Scientist: The starting design is a nanobody against dynein light chain type 1 2 from Echinococcus.

Target: MSNNERFEWKLNDFDMGIKDIVIEALSINDDKLRIAEHIKEHADLLYGGPHHCIVGKDFYGVGTQEKWMQCRMGDLKVYLYKSPRWSS

Nanobody: QVQLVESGGGLVQAGGSLRLSCAASGIISSFNIVGWYRQAPGKERELVAGINIRFDSTYYADSVKGRFTISRDNAKNTVYLQMNSLKPEDTAVYYCAAIRSSPRLQAYWGQGTQVTVSS

Structure prediction before any mutation:
Amino acid sequence: MSNNERFEWKLNDFDMGIKDIVIEALSINDDKLRIAEHIKEHADLLYGGPHHCIVGKDFYGVGTQEKWMQCRMGDLKVYLYKSPRWSS
Amino acid sequence: QVQLVESGGGLVQAGGSLRLSCAASGIISSFNIVGWYRQAPGKERELVAGINIRFDSTYYADSVKGRFTISRDNAKNTVYLQMNSLKPEDTAVYYCAAIRSSPRLQAYWGQGTQVTVSS
């Protein structure tokens, strides 16, 4: 059984492993903040940060991004993106 | 304390194969994600292949799909990376990594093993 059939995905430069992280976050958290935190933290660890994650029902987002993904399940929308690292 | 030790690296001709091993001092099934990264000189470290333990699913960077296979042997506490059809651009230090998500998110890294692919 694949939860991917209940989800609408758009990926730009993320591998398929990000889907599992998002599905896990949604399955173990009811709180949108906790969902966003889970996704952002795992993405930073797996892919190097910084990532930014927005979870909600009715939003638009614009940012400077190296890569991104979006996911919809019903009314819920997840937007994850990686911003460029600033020079140190 | 978790320790990860890579082995199996070396020099190989283009088109050849290598199998990397990562032995863990802890129980592999206790992690959320295990995987392989690589870093070539002057480049950022990149994820090559991973296993999500909870979903028992595997995933790969586009550059290695169809050529590399990640697998695990829980009885031996070992993760493998089978690398086939190697190319000079696969030359890098390969690192094993393990991620534990609770009680807090932690990453554990091996020391790395050099893979060099000659043309």
């Amino acid at each position: 059984m694949s939860n991917n059939e209940r989800f609408e995905w758009k990926l730009n430069d993320f591998d398929m492993g990000i889907k599992d992280i998002v599905i896990e976050a949604l399955s173990i958290n009811d709180d949108k903040l906790r969902i966003a935190e889970h996704i952002k933290e795992h993405a930073d660890l797996l892919y190097g940060g910084p990532h930014h994650c927005i979870v909600g029902k009715d939003f638009y987002g614009v940012g400077t991004q190296e890569k991104w993904m979006q996911c919809r399940m019903g009314d819920l929308k997840v937007y994850l993106y990686k911003s460029p690292r600033w020079s140190s | 304390q978790v320790q990860l030790v890579e082995s199996g690296g070396g020099l190989v001709q283009a088109g050849g194969s290598l199998r990397l091993s990562c032995a863990a001092s802890g129980i592999i099934s206790s992690f959320n994600i295990v995987g392989w990264y690589r870093q070539a000189p002057g480049k950022e470290r990149e994820l090559v292949a991973g296993i999500n333990i909870r979903f028992d699913s595997t995933y790969y960077a586009d550059s290695v799909k169809g050529r590399f296979t990640i697998s695990r042997d829980n009885a031996k506490n070992t993760v493998y990376l089978q690398m086939n059809s190697l190319k000079p651009e696969d030359t890098a230090v390969y690192y094993c990594a393990a991620i534990r998500s609770s009680p807090r998110l932690q990453a554990y890294w091996g020391q790395g093993t050099q893979v060099t692919v000659s043309s």

How does it sit?

Colleague: The structures, and every verdict on whether binding rises, falls or holds, are computed rather than measured. Numbering is sequential along each chain, with no antibody scheme.

The nanobody lies across two helical patches. In CDR2, Asn52, Arg54, Phe55 and Ser57 meet a stretch containing the target's acidic Asp20 and Glu24, while Tyr59 rests on the target's Asp15 and Gly17. Ile33 in CDR1, Tyr37 and Leu47 in the framework, and Ile99, Leu105 and Ala107 in CDR3 cover a largely hydrophobic patch around the target's His42, Leu45, Leu46 and Tyr47.

Scientist: What does the substitution I33F do in CDR1?

Colleague: It ranks worse than the starting design, our incumbent. Ile33 packs against the target's Leu46, whereas the phenylalanine candidate has no reliable placement. A rigid ring may fit poorly here, but there are no new contacts to confirm that.

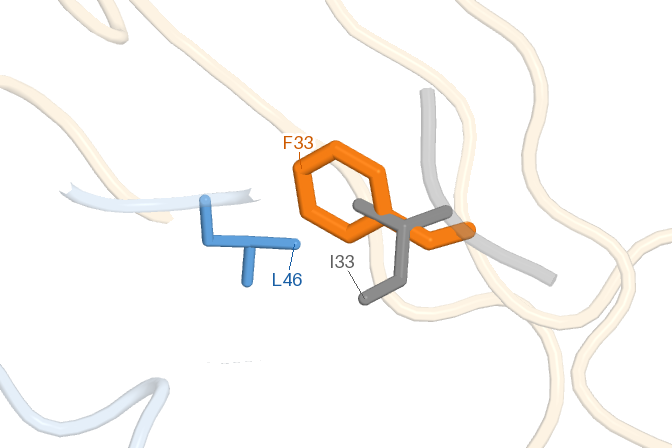
I33F beside the target's Leu46, with the old side chain gray, the new one orange and target residues blue. These views use one predicted model apiece and draw its polar contacts as dashes; a bond that most other predictions lack is treated as absent in the text.

Scientist: And L105Y, in CDR3?

Colleague: Predicted affinity is far lower. Leu105 lies against the target's Glu41, His42 and Leu45, and with tyrosine the binding geometry becomes uncertain. The site may favor a compact aliphatic side chain.

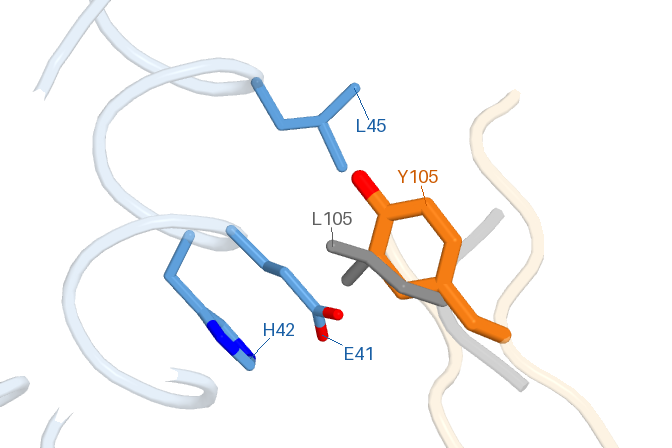
L105Y laid onto the earlier pose, with the target's Glu41, His42 and Leu45.

Scientist: How does F55Y fare in CDR2?

Colleague: It ranks far worse. Phe55 covers the target's Asp20, Ile23 and Glu24. Tyrosine adds only a hydroxyl, yet no dependable pose emerges. Burying that polar group could be costly, though this is conjecture.

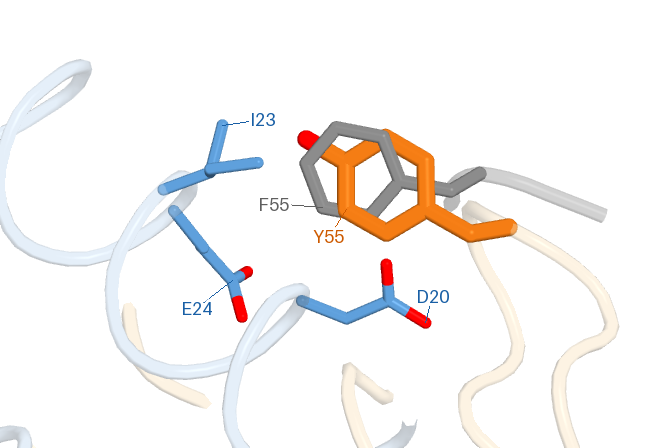
F55Y with the target's Asp20, Ile23 and Glu24.

Scientist: What about S57N, in the same loop?

Colleague: It is predicted to be strongly deleterious. Ser57 hydrogen-bonds to the target's Asp20. Asparagine could donate such a bond in principle, but the candidate cannot be placed with confidence, so the cause stays unclear.

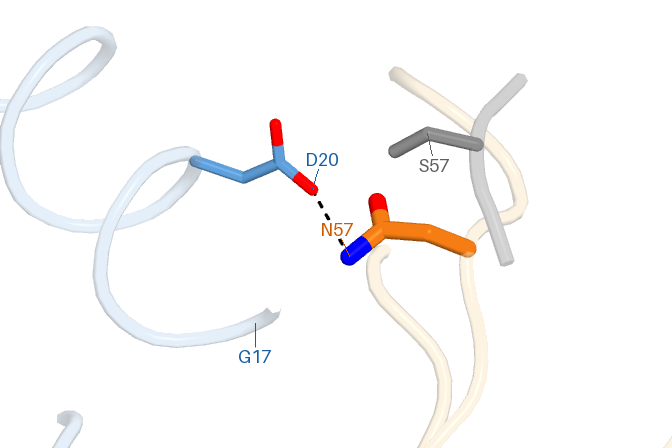
S57N with the target's Gly17 and Asp20.

Scientist: What happens with L105H?

Colleague: The candidate is far inferior by the score. Leucine's packing on the target's Glu41, His42 and Leu45 again gives way to an uncertain pose. Both replacements have polar rings, so shape or polarity could be responsible. The starting design remains the incumbent.

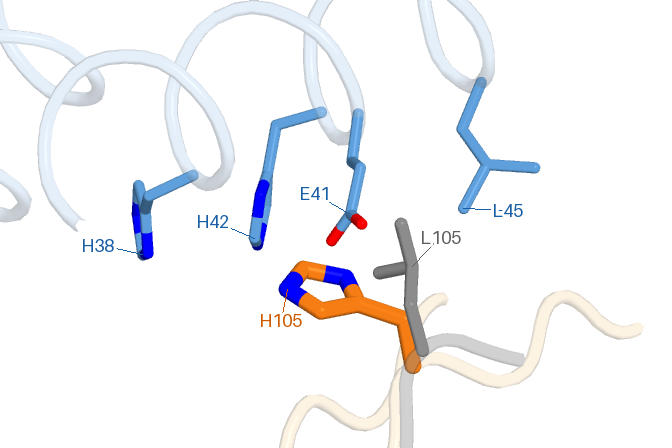
L105H laid onto the earlier pose, with the target's His38, Glu41, His42 and Leu45.

Scientist: What does I33R do?

Colleague: The modelled interface improves greatly, making this the incumbent. Where isoleucine touches the target's Leu46, arginine forms salt bridges with its Asp20 and Glu24 and packs on its Ile21. Those acids lie one helical turn apart, and a long side chain with a broad positive tip can span them.

The nanobody also shifts. Its Asn52 gains a hydrogen bond to Asp20, and its Leu47 moves from the target's Tyr47 to Asp15. Its Tyr37 and Arg54 each lose a hydrogen bond, and its Glu44 nears the target's like-charged Asp13. The new salt bridges apparently outweigh those costs.

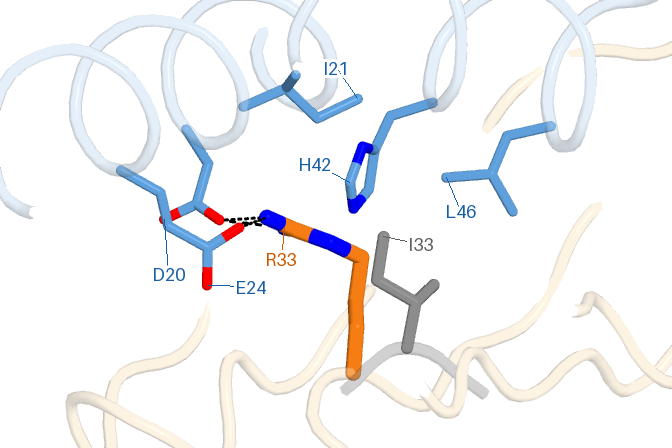
I33R with the target's Asp20, Ile21, Glu24, His42 and Leu46.

Scientist: On that background, how does I99G fare in CDR3?

Colleague: It ranks far worse. Ile99 packs against the target's Leu45 and Leu46, while glycine only grazes Leu45. The pose moves, and the nanobody's Arg33 loses its bridge to Asp20. That suggests the hydrophobic packing also helps keep the charged contacts aligned.

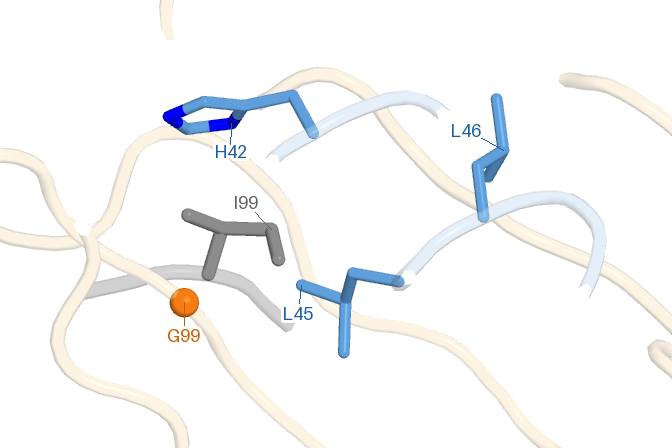
I99G with the target's His42, Leu45 and Leu46.

Scientist: And R33H?

Colleague: Predicted affinity falls far below the incumbent's. Histidine touches the target's Ile21 and Leu46 but makes neither of arginine's salt bridges, presumably because it is shorter and mostly uncharged. Several contacts from the starting design return without making up the loss.

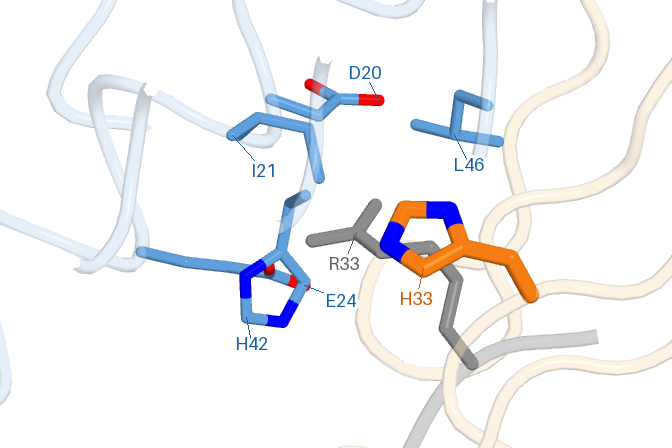
R33H with the target's Asp20, Ile21, Glu24, His42 and Leu46.

Scientist: What comes of S57R?

Colleague: It is superior by the score and becomes the incumbent, keeping Arg33. By now Ser57 only brushes the target's Asp20, whereas arginine reaches it with a salt bridge, adding positive charge at the acidic patch. The nanobody's Tyr37 and Phe55 also gain packing on the target's Tyr47 and Ile28, respectively, and its Glu44 is no longer close to Asp13.

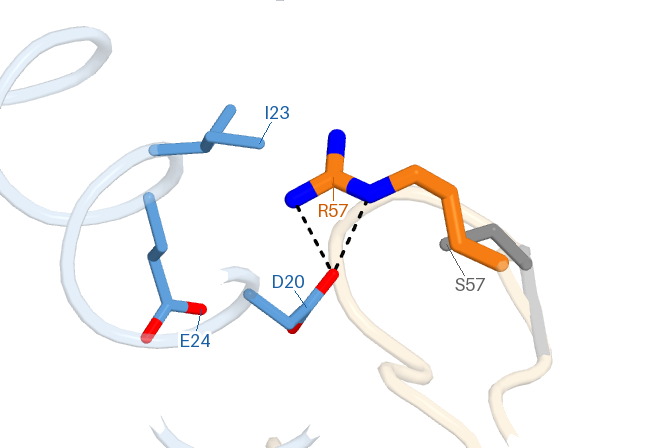
S57R with the target's Asp20, Ile23 and Glu24.

Scientist: How about Y59S, further along CDR2?

Colleague: The modelled interface deteriorates. Tyr59 spreads over the target's Met16, Gly17 and Asp20, while serine hardly reaches Asp20. The nanobody's Tyr37 and Leu47 lose packing too. Glycine leaves the helix surface open, which probably suits a broad, flat ring.

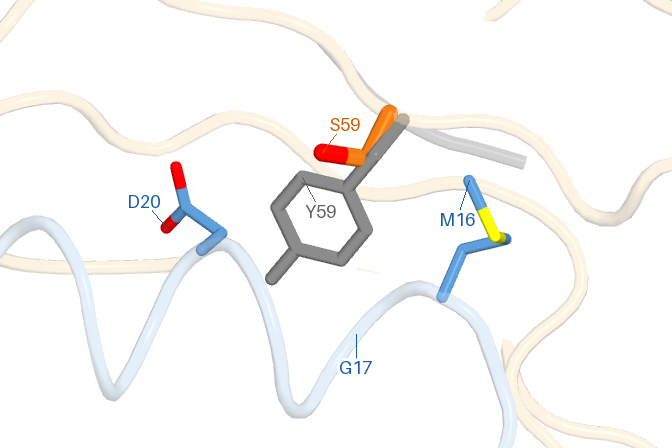
Y59S with the target's Met16, Gly17 and Asp20.

Scientist: What does R33I do with Arg57 in place?

Colleague: It ranks far worse. Isoleucine packs on the target's His42 and Leu46, giving up both salt bridges and the Ile21 contact. The pose shifts, and the nanobody's Glu44 loses a bridge to the target's Lys67. Arg57 evidently cannot stand in for Arg33.

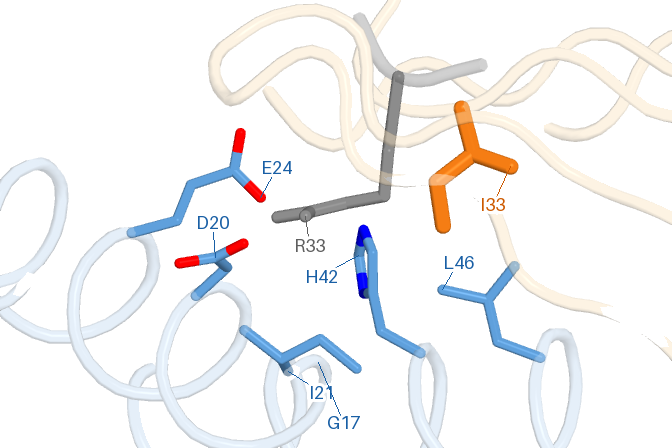
R33I with the target's Gly17, Asp20, Ile21, Glu24, His42 and Leu46.

Scientist: And R57Y?

Colleague: The candidate is inferior by the score. Tyrosine packs on the target's Asp20 and hydrogen-bonds to it, but the salt bridge goes, as does the hydrogen bond from the nanobody's Asn52 to that acid. A neutral donor seems a poorer partner here than a positive charge.

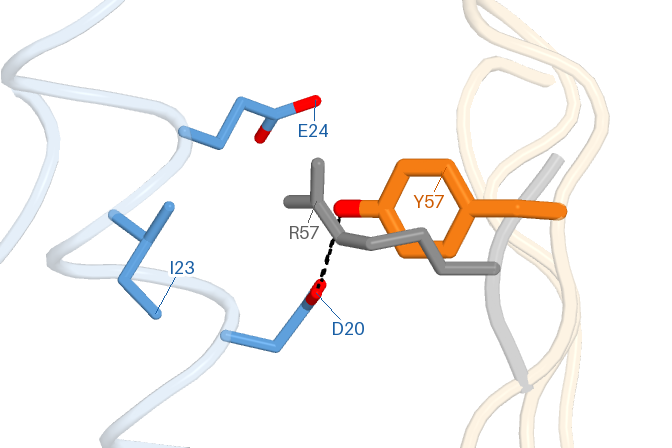
R57Y with the target's Asp20, Ile23 and Glu24.

Scientist: What is the prediction for I99Y?

Colleague: It is predicted to be strongly deleterious. Isoleucine's fit against the target's Leu45 and Leu46 is replaced by no trustworthy pose. Taken with the glycine result, this suggests the position needs hydrophobic bulk of moderate size.

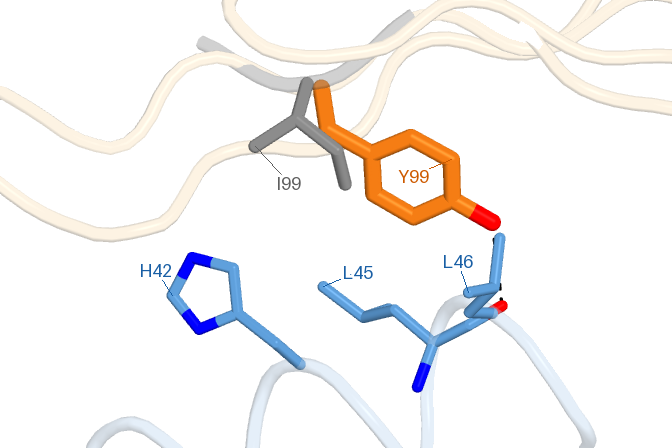
I99Y with the target's His42, Leu45 and Leu46.

Scientist: How does N52R fare in CDR2?

Colleague: It ranks far worse. Asn52 hydrogen-bonds to both Asp20 and Glu24 on the target, while arginine forms a salt bridge with Asp20 alone. The nanobody's Arg54 also loses its bridge to Glu24, and its Arg33 comes off Ile21. Another large cation may crowd a network that little asparagine fits well.

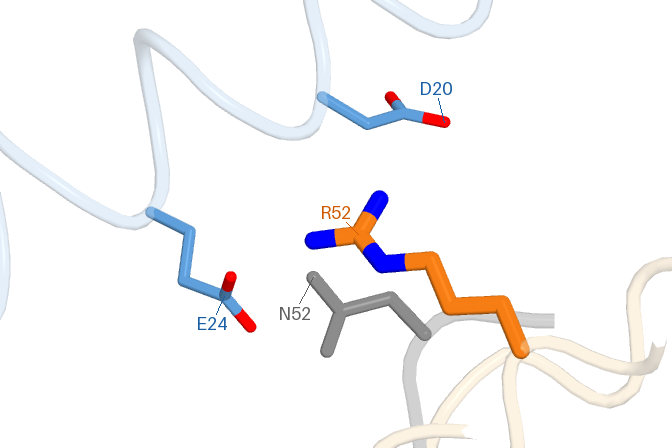
N52R with the target's Asp20 and Glu24.

Scientist: What about F55M?

Colleague: It is predicted to be roughly neutral, so the incumbent stays. Phe55 now lies on the target's Glu24, Ser27 and Ile28, and methionine keeps only the Glu24 contact. The ring's wider coverage seems dispensable, at least when another nonpolar side chain replaces it.

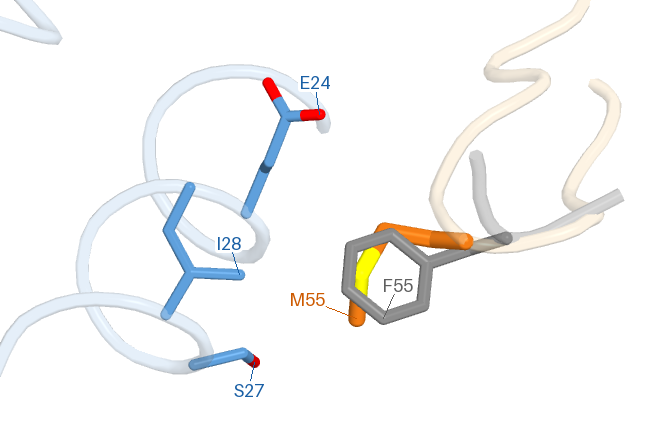
F55M with the target's Glu24, Ser27 and Ile28.

Scientist: And R57M?

Colleague: Predicted affinity is lower. Arginine's bridge to the target's Asp20 disappears, and methionine finds no lasting contact. The nanobody's Tyr37 also leaves the target's Tyr47. Methionine is long and flexible too, so arginine's advantage probably lies in its charged tip.

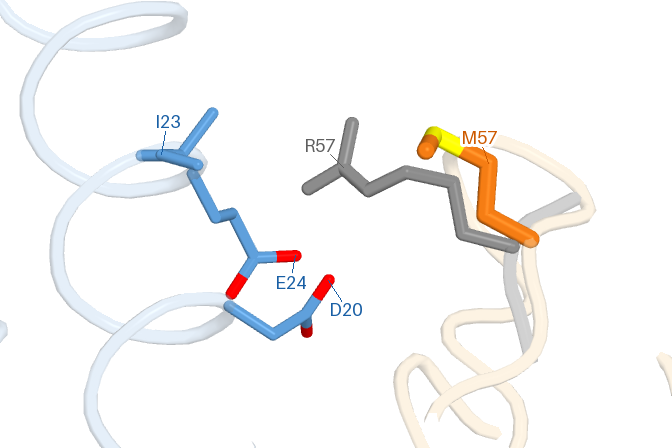
R57M with the target's Asp20, Ile23 and Glu24.

Scientist: What happens with R54P, in CDR2?

Colleague: The modelled interface deteriorates. Arg54 forms a salt bridge with the target's Glu24 and packs on it and Ile28, whereas proline makes no consistent contact. The pose shifts, pulling the nanobody's Arg33 from Asp20 and Ile21. Proline both removes a charge and constrains the backbone, and either could matter.

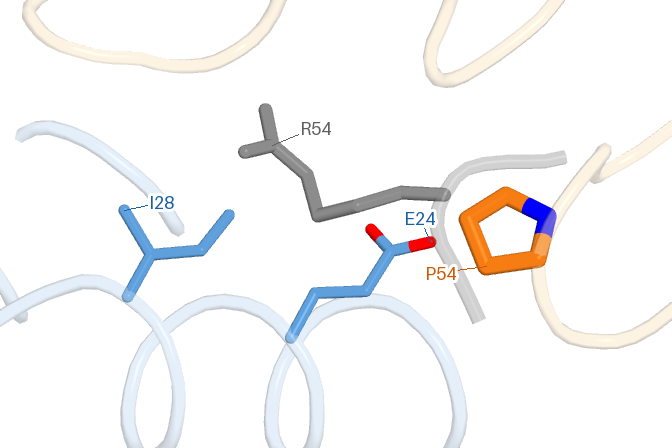
R54P with the target's Glu24 and Ile28.

Scientist: How does R33K compare?

Colleague: It ranks far worse, despite keeping the charge. Lysine bridges to the target's Glu24 but loses Asp20 and Ile21, and the nanobody shifts. Arginine's flat guanidinium group offers hydrogen bonds in several directions, which likely lets it hold both acids where lysine's single amino group holds one.

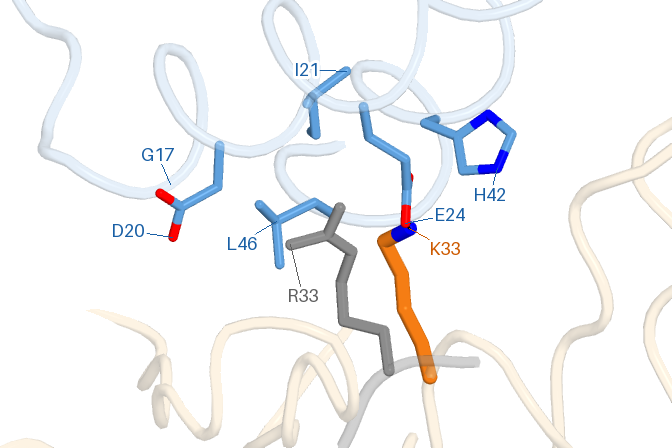
R33K with the target's Gly17, Asp20, Ile21, Glu24, His42 and Leu46.

Scientist: And F55K?

Colleague: It is inferior by the score. Phenylalanine's packing on the target's Glu24, Ser27 and Ile28 is lost, and lysine just skims Asp20 without a salt bridge. The pose moves, and the nanobody's Arg33 loses Asp20 and Ile21. Since methionine is tolerated and tyrosine, in the starting design, is not, nonpolar character seems to be what counts here.

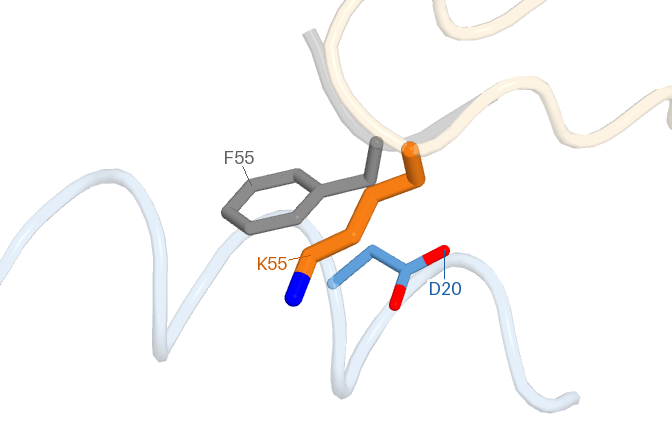
F55K with the target's Asp20, the old binder laid onto the new pose.

Scientist: Which design comes out best overall?

Colleague: The one carrying I33R+S57R. It ranks far better than the starting design, and its interface is predicted with confidence.

Final sequence: QVQLVESGGGLVQAGGSLRLSCAASGIISSFNRVGWYRQAPGKERELVAGINIRFDRTYYADSVKGRFTISRDNAKNTVYLQMNSLKPEDTAVYYCAAIRSSPRLQAYWGQGTQVTVSS

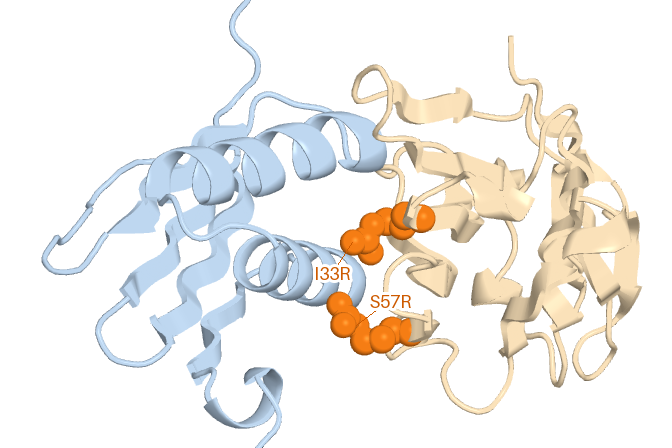
The final complex, with the target pale blue, the nanobody pale orange and the side chains of I33R+S57R as orange spheres.

Scientist: So what does this target want from a binder?

Colleague: The predictions favor a well-fitted polar network around the target's Asp20 and Glu24. On the nanobody, that means Arg33 spanning both acids, Arg57 pairing with Asp20, Arg54 pairing with Glu24, and a small, neutral Asn52 hydrogen-bonding to both.

They also favor keeping the surrounding packing: aliphatic Ile99 and Leu105 against the target's Leu45 region, broad Tyr59 over its Gly17, and nonpolar phenylalanine or methionine at the nanobody's position 55. Framework residues Tyr37, Leu47 and Trp109 add packing around the target's Met16, Leu46 and Tyr47, though no substitution tests them.

The predictions argue against polar rings at nanobody positions 55, 99 and 105, against stripping side chains back at 59 or 99, and against proline at 54. Above all, avoid adding positive charge merely because the patch is acidic. Lysine at 33 or 55 and arginine at 52 all rank worse, so charge appears to help only where its shape and reach fit the acids without displacing neighboring contacts.